Side-chain changes in a minibinder against bacterial acylphosphatase

The binder covers a surface of bacterial acylphosphatase built largely from loops, with some helix and strand alongside. The site includes a glycine-rich loop, several aromatic side chains and a scattering of charged and polar groups.

Target sequence: MKRIRLFISGYVQGVGFRWYVQRLAKRINVYGFVRNLRDGRVEALVEGKDELVEQFLQNLKEGSFKDQLEEIKKSEEEYQEEYSDFTIKF

Starting minibinder, 67 residues: GPSLESLKDQILMLREMKSDIEEQRKRLGSKFTKARLERFYRIFKKFFLEMFGSSSLFEAFWRENVQ

The predicted pose of the binder on its target:
Amino acid sequence: MKRIRLFISGYVQGVGFRWYVQRLAKRINVYGFVRNLRDGRVEALVEGKDELVEQFLQNLKEGSFKDQLEEIKKSEEEYQEEYSDFTIKF
Amino acid sequence: GPSLESLKDQILMLREMKSDIEEQRKRLGSKFTKARLERFYRIFKKFFLEMFGSSSLFEAFWRENVQ
Repeated sequence: MKRIRLFISGYVQGVGFRWYVQRLAKRINVYGFVRNLRDGRVEALVEGKDELVEQFLQNLKEGSFKDQLEEIKKSEEEYQEEYSDFTIKF
Repeated sequence: GPSLESLKDQILMLREMKSDIEEQRKRLGSKFTKARLERFYRIFKKFFLEMFGSSSLFEAFWRENVQ
């Protein structure tokens, strides 16, 4: 089990990216949230089985929004089993 | 025609789009220009077509809820 926090820069707000992230997370079976930040970045917190969290991250980098992503800052956190779904936060 | 589940997903994506654009209007204020709105339209249309294979519901929703 692992937990990562992502700060995503690029053309990622106003374009359906949060919906895409939520759909990807649900398909892979990882949990957490995604939200827009006031500085223009998107924050995603993702927890679950190690291999599924890594699959989520790889699919995010190489998926439909690949050309809109400029930078992903990743940090690992201690797994907390905090979430049982994946939600869009406002 | 599209399945009921596909229509539900389309509506959910469109509602998220509207919410996201409203957040951008608040964040950007006077920097939320017509050119920026057109950029959101082009990018969202592209991904909506990729996900669902048709843009007709997107175009109707955009006209009635965003434009």

All structures and binding outcomes here are computed, and none is measured. The binder meets the target with its first and second helices. Each trial makes one change in the running best and is compared with it.

1. F40V shrinks a second-helix residue that rests on target V15. The variant is predicted to bind more tightly and becomes the running best. Valine still touches V15, and binder I43 now reaches target Y11. The smaller side chain may let the helix settle closer.

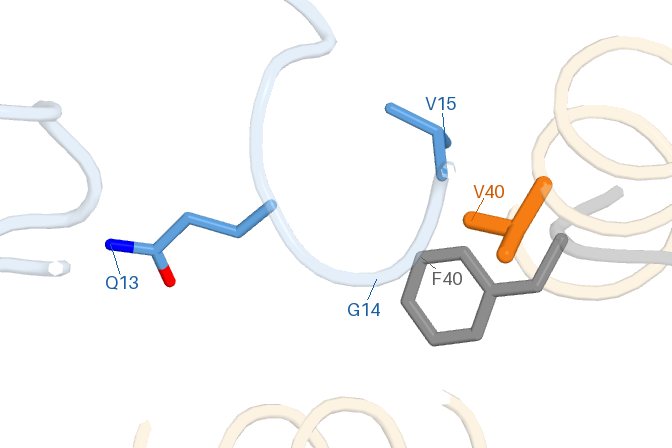
F40V beside target Q13, G14 and V15, with the old side chain gray, the new one orange and target residues blue. Only one of the repeated predictions is pictured each time, with dashes for its possible hydrogen bonds; some don't hold up in repeat predictions, and the text doesn't count them.

2. R27E reverses the charge of a first-helix residue lying against target D39. The change is expected to hurt and is dropped. Glutamate only grazes target R38, and repulsion from the acidic D39 is a likely cause.

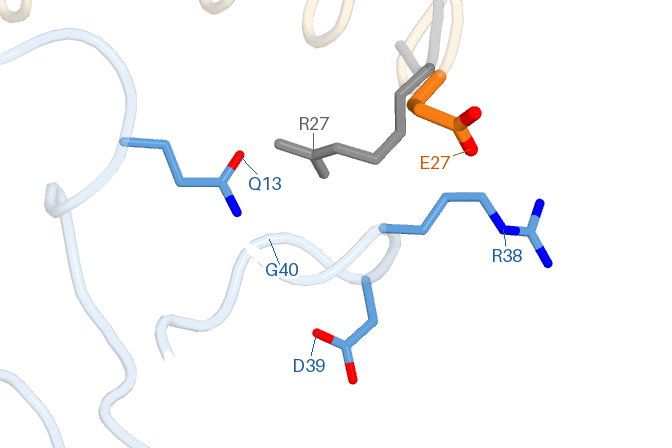
R27E with target Q13, R38, D39 and G40.

3. F47M replaces a second-helix ring nestled among target G16, W19, Y20 and F65. Predicted binding is weaker, so F47 stays. Methionine keeps G16 and F65 but loses W19 and Y20, and binder L12 and E16 lose contact with target W19 and F90, respectively. New polar bonds from binder E23 to target R18 and N36 do not compensate. This aromatic pocket probably needs a broad ring to fill it.

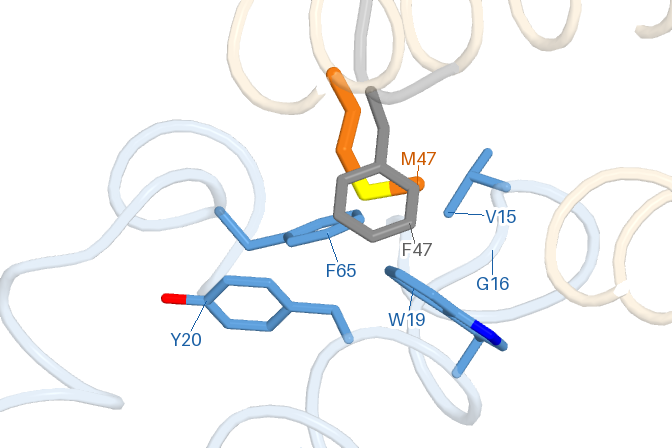
F47M among target V15, G16, W19, Y20 and F65.

4. I43A trims a second-helix side chain that touches target Y11, V15, F65 and Q68. It is predicted to be strongly deleterious and is discarded. No reliable bound arrangement emerges, so new contacts cannot be described. Alanine presumably leaves a cavity in a largely hydrophobic patch.

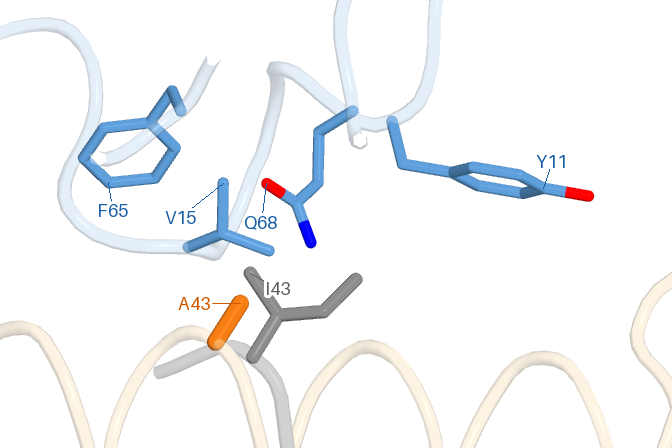
I43A with target Y11, V15, F65 and Q68.

5. Q24S shortens a first-helix residue that lies on target Q13 and hydrogen-bonds to its backbone. The variant is predicted to bind more weakly, and Q24 is kept. Serine bonds to the backbone of target G14 instead. Salt bridges appear elsewhere, but binder L12, R27 and F47 lose their respective contacts with target W19, D39 and G16. Glutamine's length may reach the loop without disturbing that packing.

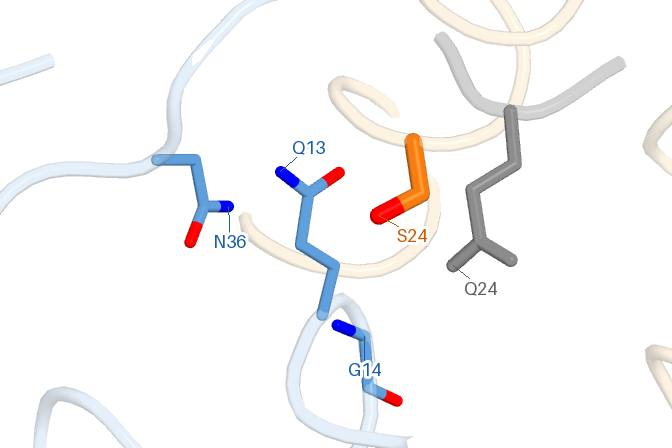
Q24S near target Q13, G14 and N36.

6. D20Q alters a first-helix aspartate that sits against target G14, hydrogen-bonds to its backbone and to target N36, and forms a salt bridge with target R18. The change is expected to hurt and is not carried forward. Glutamine retains the G14 packing and the N36 bond but gives up the backbone bond and the salt bridge. A carboxylate seems better suited to a spot beside both an arginine and exposed backbone.

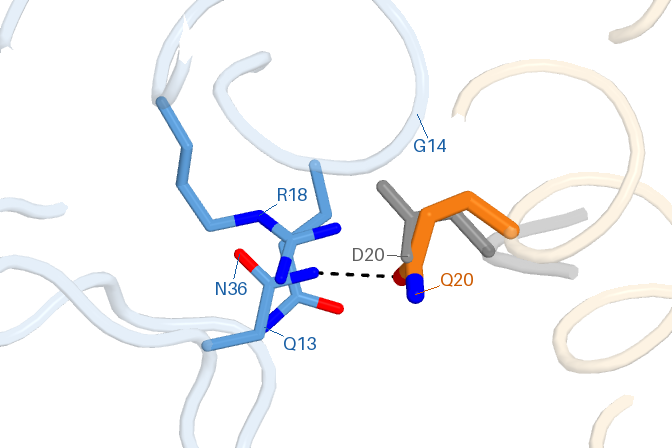
D20Q with target Q13, G14, R18 and N36.

7. I43H puts a polar ring where isoleucine meets target Y11, V15, F65 and Q68. Predicted binding is far weaker, and I43 remains. The complex cannot be modelled with confidence. Together with I43A, this suggests that the position needs nonpolar bulk of a suitable shape.

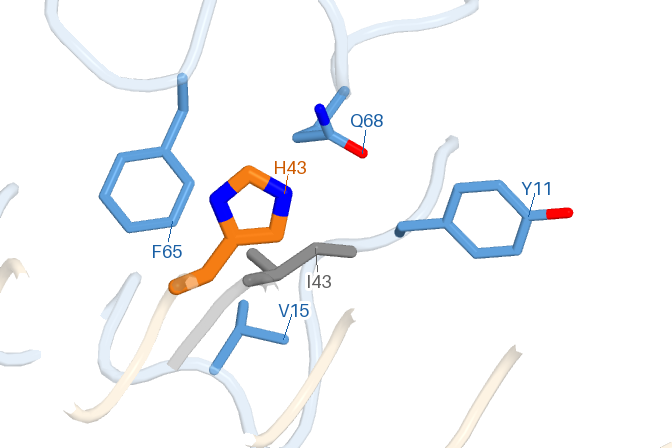
I43H among target Y11, V15, F65 and Q68.

8. M13F exchanges a flexible first-helix side chain on target W19 for an aromatic one. It is predicted to be deleterious and is set aside. Phenylalanine still touches W19, and binder Q24 and F44 gain contact with target G14. However, binder D20 loses its hydrogen bonds to target G14 and N36, and binder E16 leaves target F90. The rigid ring may nudge the helix out of position.

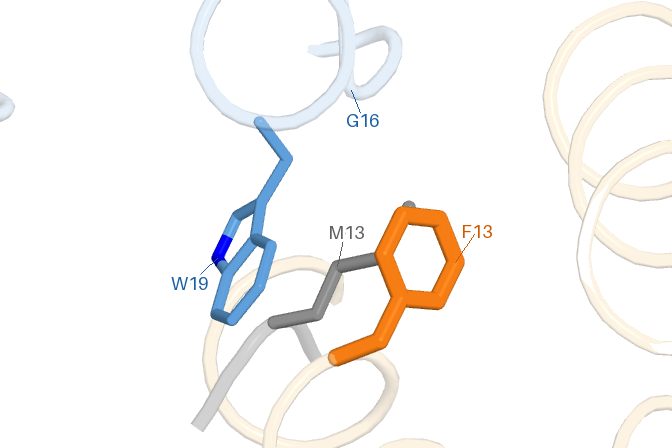
M13F beside target G16 and W19.

9. R39Y replaces a second-helix arginine that leans on target Y11. The variant is predicted to bind much more weakly and is rejected. With no dependable model of the complex, contacts cannot explain the loss. One possibility is that a bulky ring does not fit where a flexible chain does.

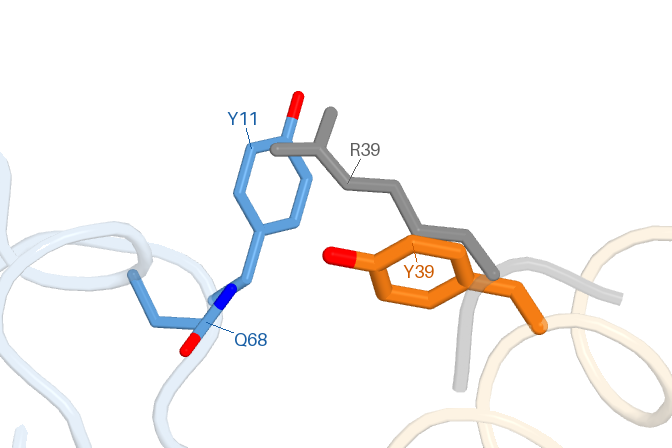
R39Y with target Y11 and Q68.

10. R39E swaps the same arginine on target Y11 for an acid. This is expected to hurt, though less than tyrosine, so R39 stays. Glutamate still lies against Y11 and no other contacts shift, leaving the loss unexplained. Arginine's reach or positive charge may matter.

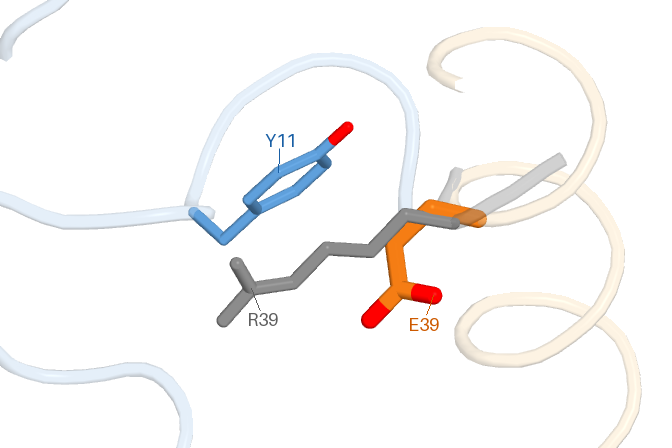
R39E beside target Y11.

11. D9L makes a first-helix residue hydrophobic where aspartate only brushes target W19. The variant is predicted to bind far more tightly and becomes the running best, carrying F40V/D9L. Leucine also just skims W19, while binder R39 gains a hydrogen bond to target Q68 and binder E50 loses its bond to target S64. These shifts hardly account for so large a gain. Removing a charge beside the tryptophan may lower the cost of shedding water there.

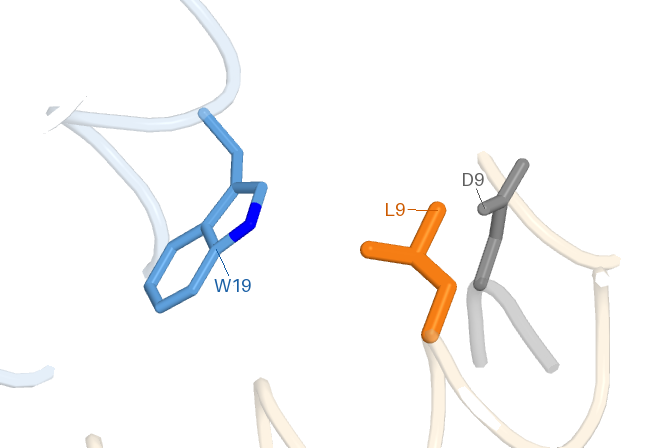
D9L beside target W19.

12. D20N substitutes a neutral amide of similar size for the aspartate that engages target G14, R18 and N36. The change is predicted to be strongly deleterious, and D20 is retained. The binder cannot be placed reliably on the target. Since glutamine also fares poorly, the negative charge is probably important, although it is unclear why asparagine costs more.

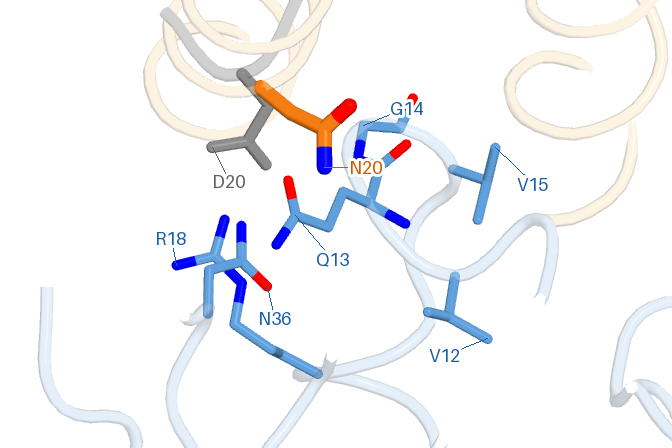
D20N laid onto the earlier design's pose, with target V12, Q13, G14, V15, R18 and N36.

13. F44A removes a second-helix ring that covers target V15 and G16. It is expected to help, and the running best becomes F40V/D9L/F44A. Alanine keeps the V15 contact. Binder M17 now meets target G14, binder V40 reaches target Y11, and binder E50 regains its bond to target S64, while binder L12 and R27 leave target W19 and G40, respectively. As at position 40, less bulk may seat the target loop better between the helices.

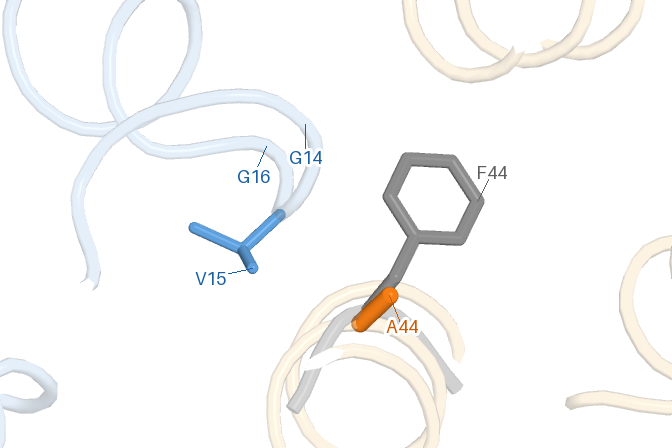
F44A with target G14, V15 and G16.

14. E50H replaces the second-helix glutamate that hydrogen-bonds to target S64. The change is predicted to be neutral, and the running best stands. Histidine makes no lasting target contact, while binder L12 and M51 pick up target W19 and R23, respectively. Either the S64 bond is worth little or the new packing offsets its loss.

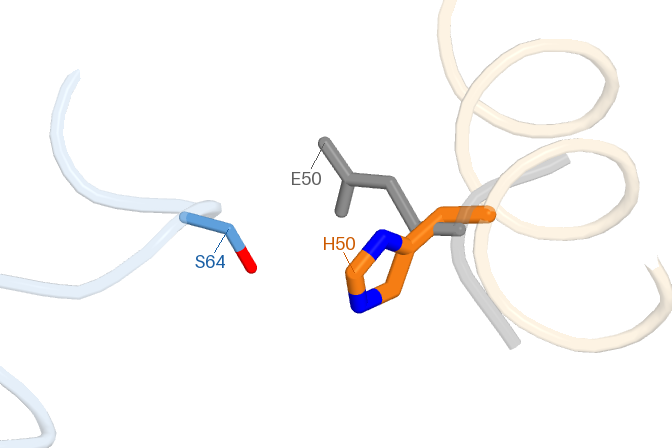
E50H beside target S64.

15. R36E reverses the charge of a second-helix residue that lies along target Y11 and hydrogen-bonds to it. The variant is predicted to bind more weakly, so R36 is kept. Glutamate has no stable partner on the target. Binder L9 gains packing on target W19 and binder E16 trades target F90 for a salt bridge with target R18, but binder M17 and R27 lose target G14 and D39, respectively. Arginine's hold on Y11 probably steadies this end of the interface.

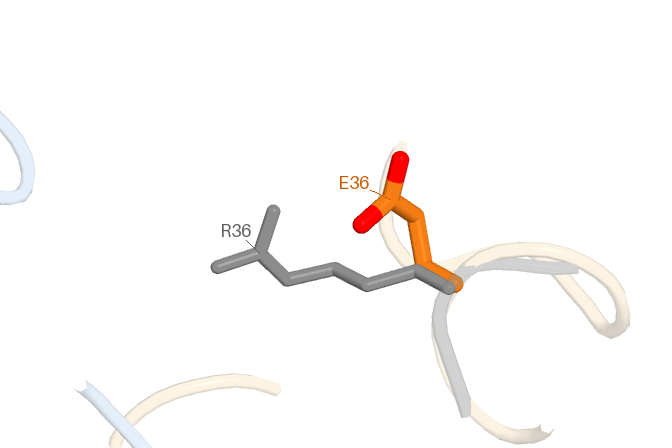
R36E with the old binder laid onto the new pose and no target residue close enough to be drawn.

16. E16R reverses the charge of a first-helix residue resting on target W19 and F90. Predicted binding is about the same, and the change is not adopted. Arginine touches the same rings. Binder K46 gains a hydrogen bond to the backbone of target S64, while binder D20 loses its bond to the backbone of target G14. Position 16 seems to contribute through its aliphatic stem more than its charge.

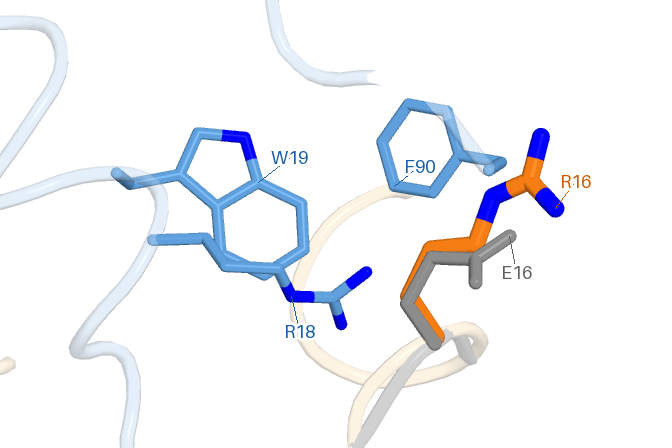
E16R with target R18, W19 and F90.

The best design overall is D9L/F40V/F44A. It is predicted to bind far more tightly than the start, and its interface is modelled with confidence.

Final sequence: GPSLESLKLQILMLREMKSDIEEQRKRLGSKFTKARLERVYRIAKKFFLEMFGSSSLFEAFWRENVQ

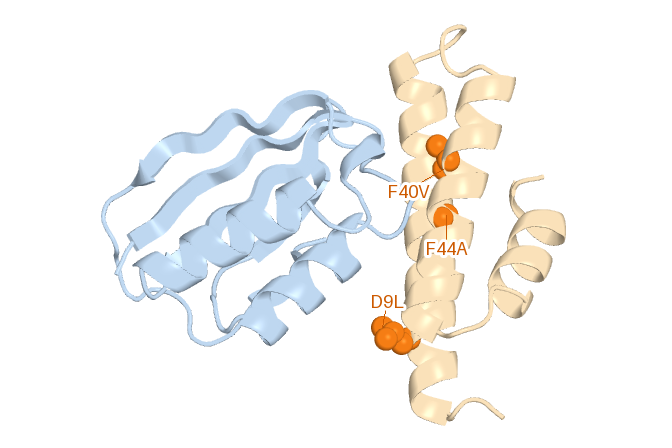
The whole final complex, with the target pale blue, the binder pale orange and the side chains of D9L/F40V/F44A as orange spheres.

The predictions favor a binder that leaves room for the target's G14, V15 and G16 loop and grips the surface around it. That means small nonpolar side chains facing target V15, with valine at binder position 40 and alanine at 44 preferred to phenylalanine. Nearby, bulk is useful: isoleucine at 43 against target Y11, V15 and F65, and phenylalanine at 47 among target W19, Y20 and F65. Near target W19, binder position 9 strongly favors leucine over aspartate, and 13 favors methionine over phenylalanine.

The main polar anchor in the predictions is binder D20, whose carboxylate meets target G14, R18 and N36. It is supported by binder Q24 on the loop backbone, binder R27 beside target D39, and binder R36 and R39 on target Y11. Binder positions 16 and 50 tolerate the changes tried. The predictions argue against neutralizing D20, shortening Q24, placing acids at 27, 36 or 39, and using tyrosine at 39, alanine or histidine at 43, or methionine at 47.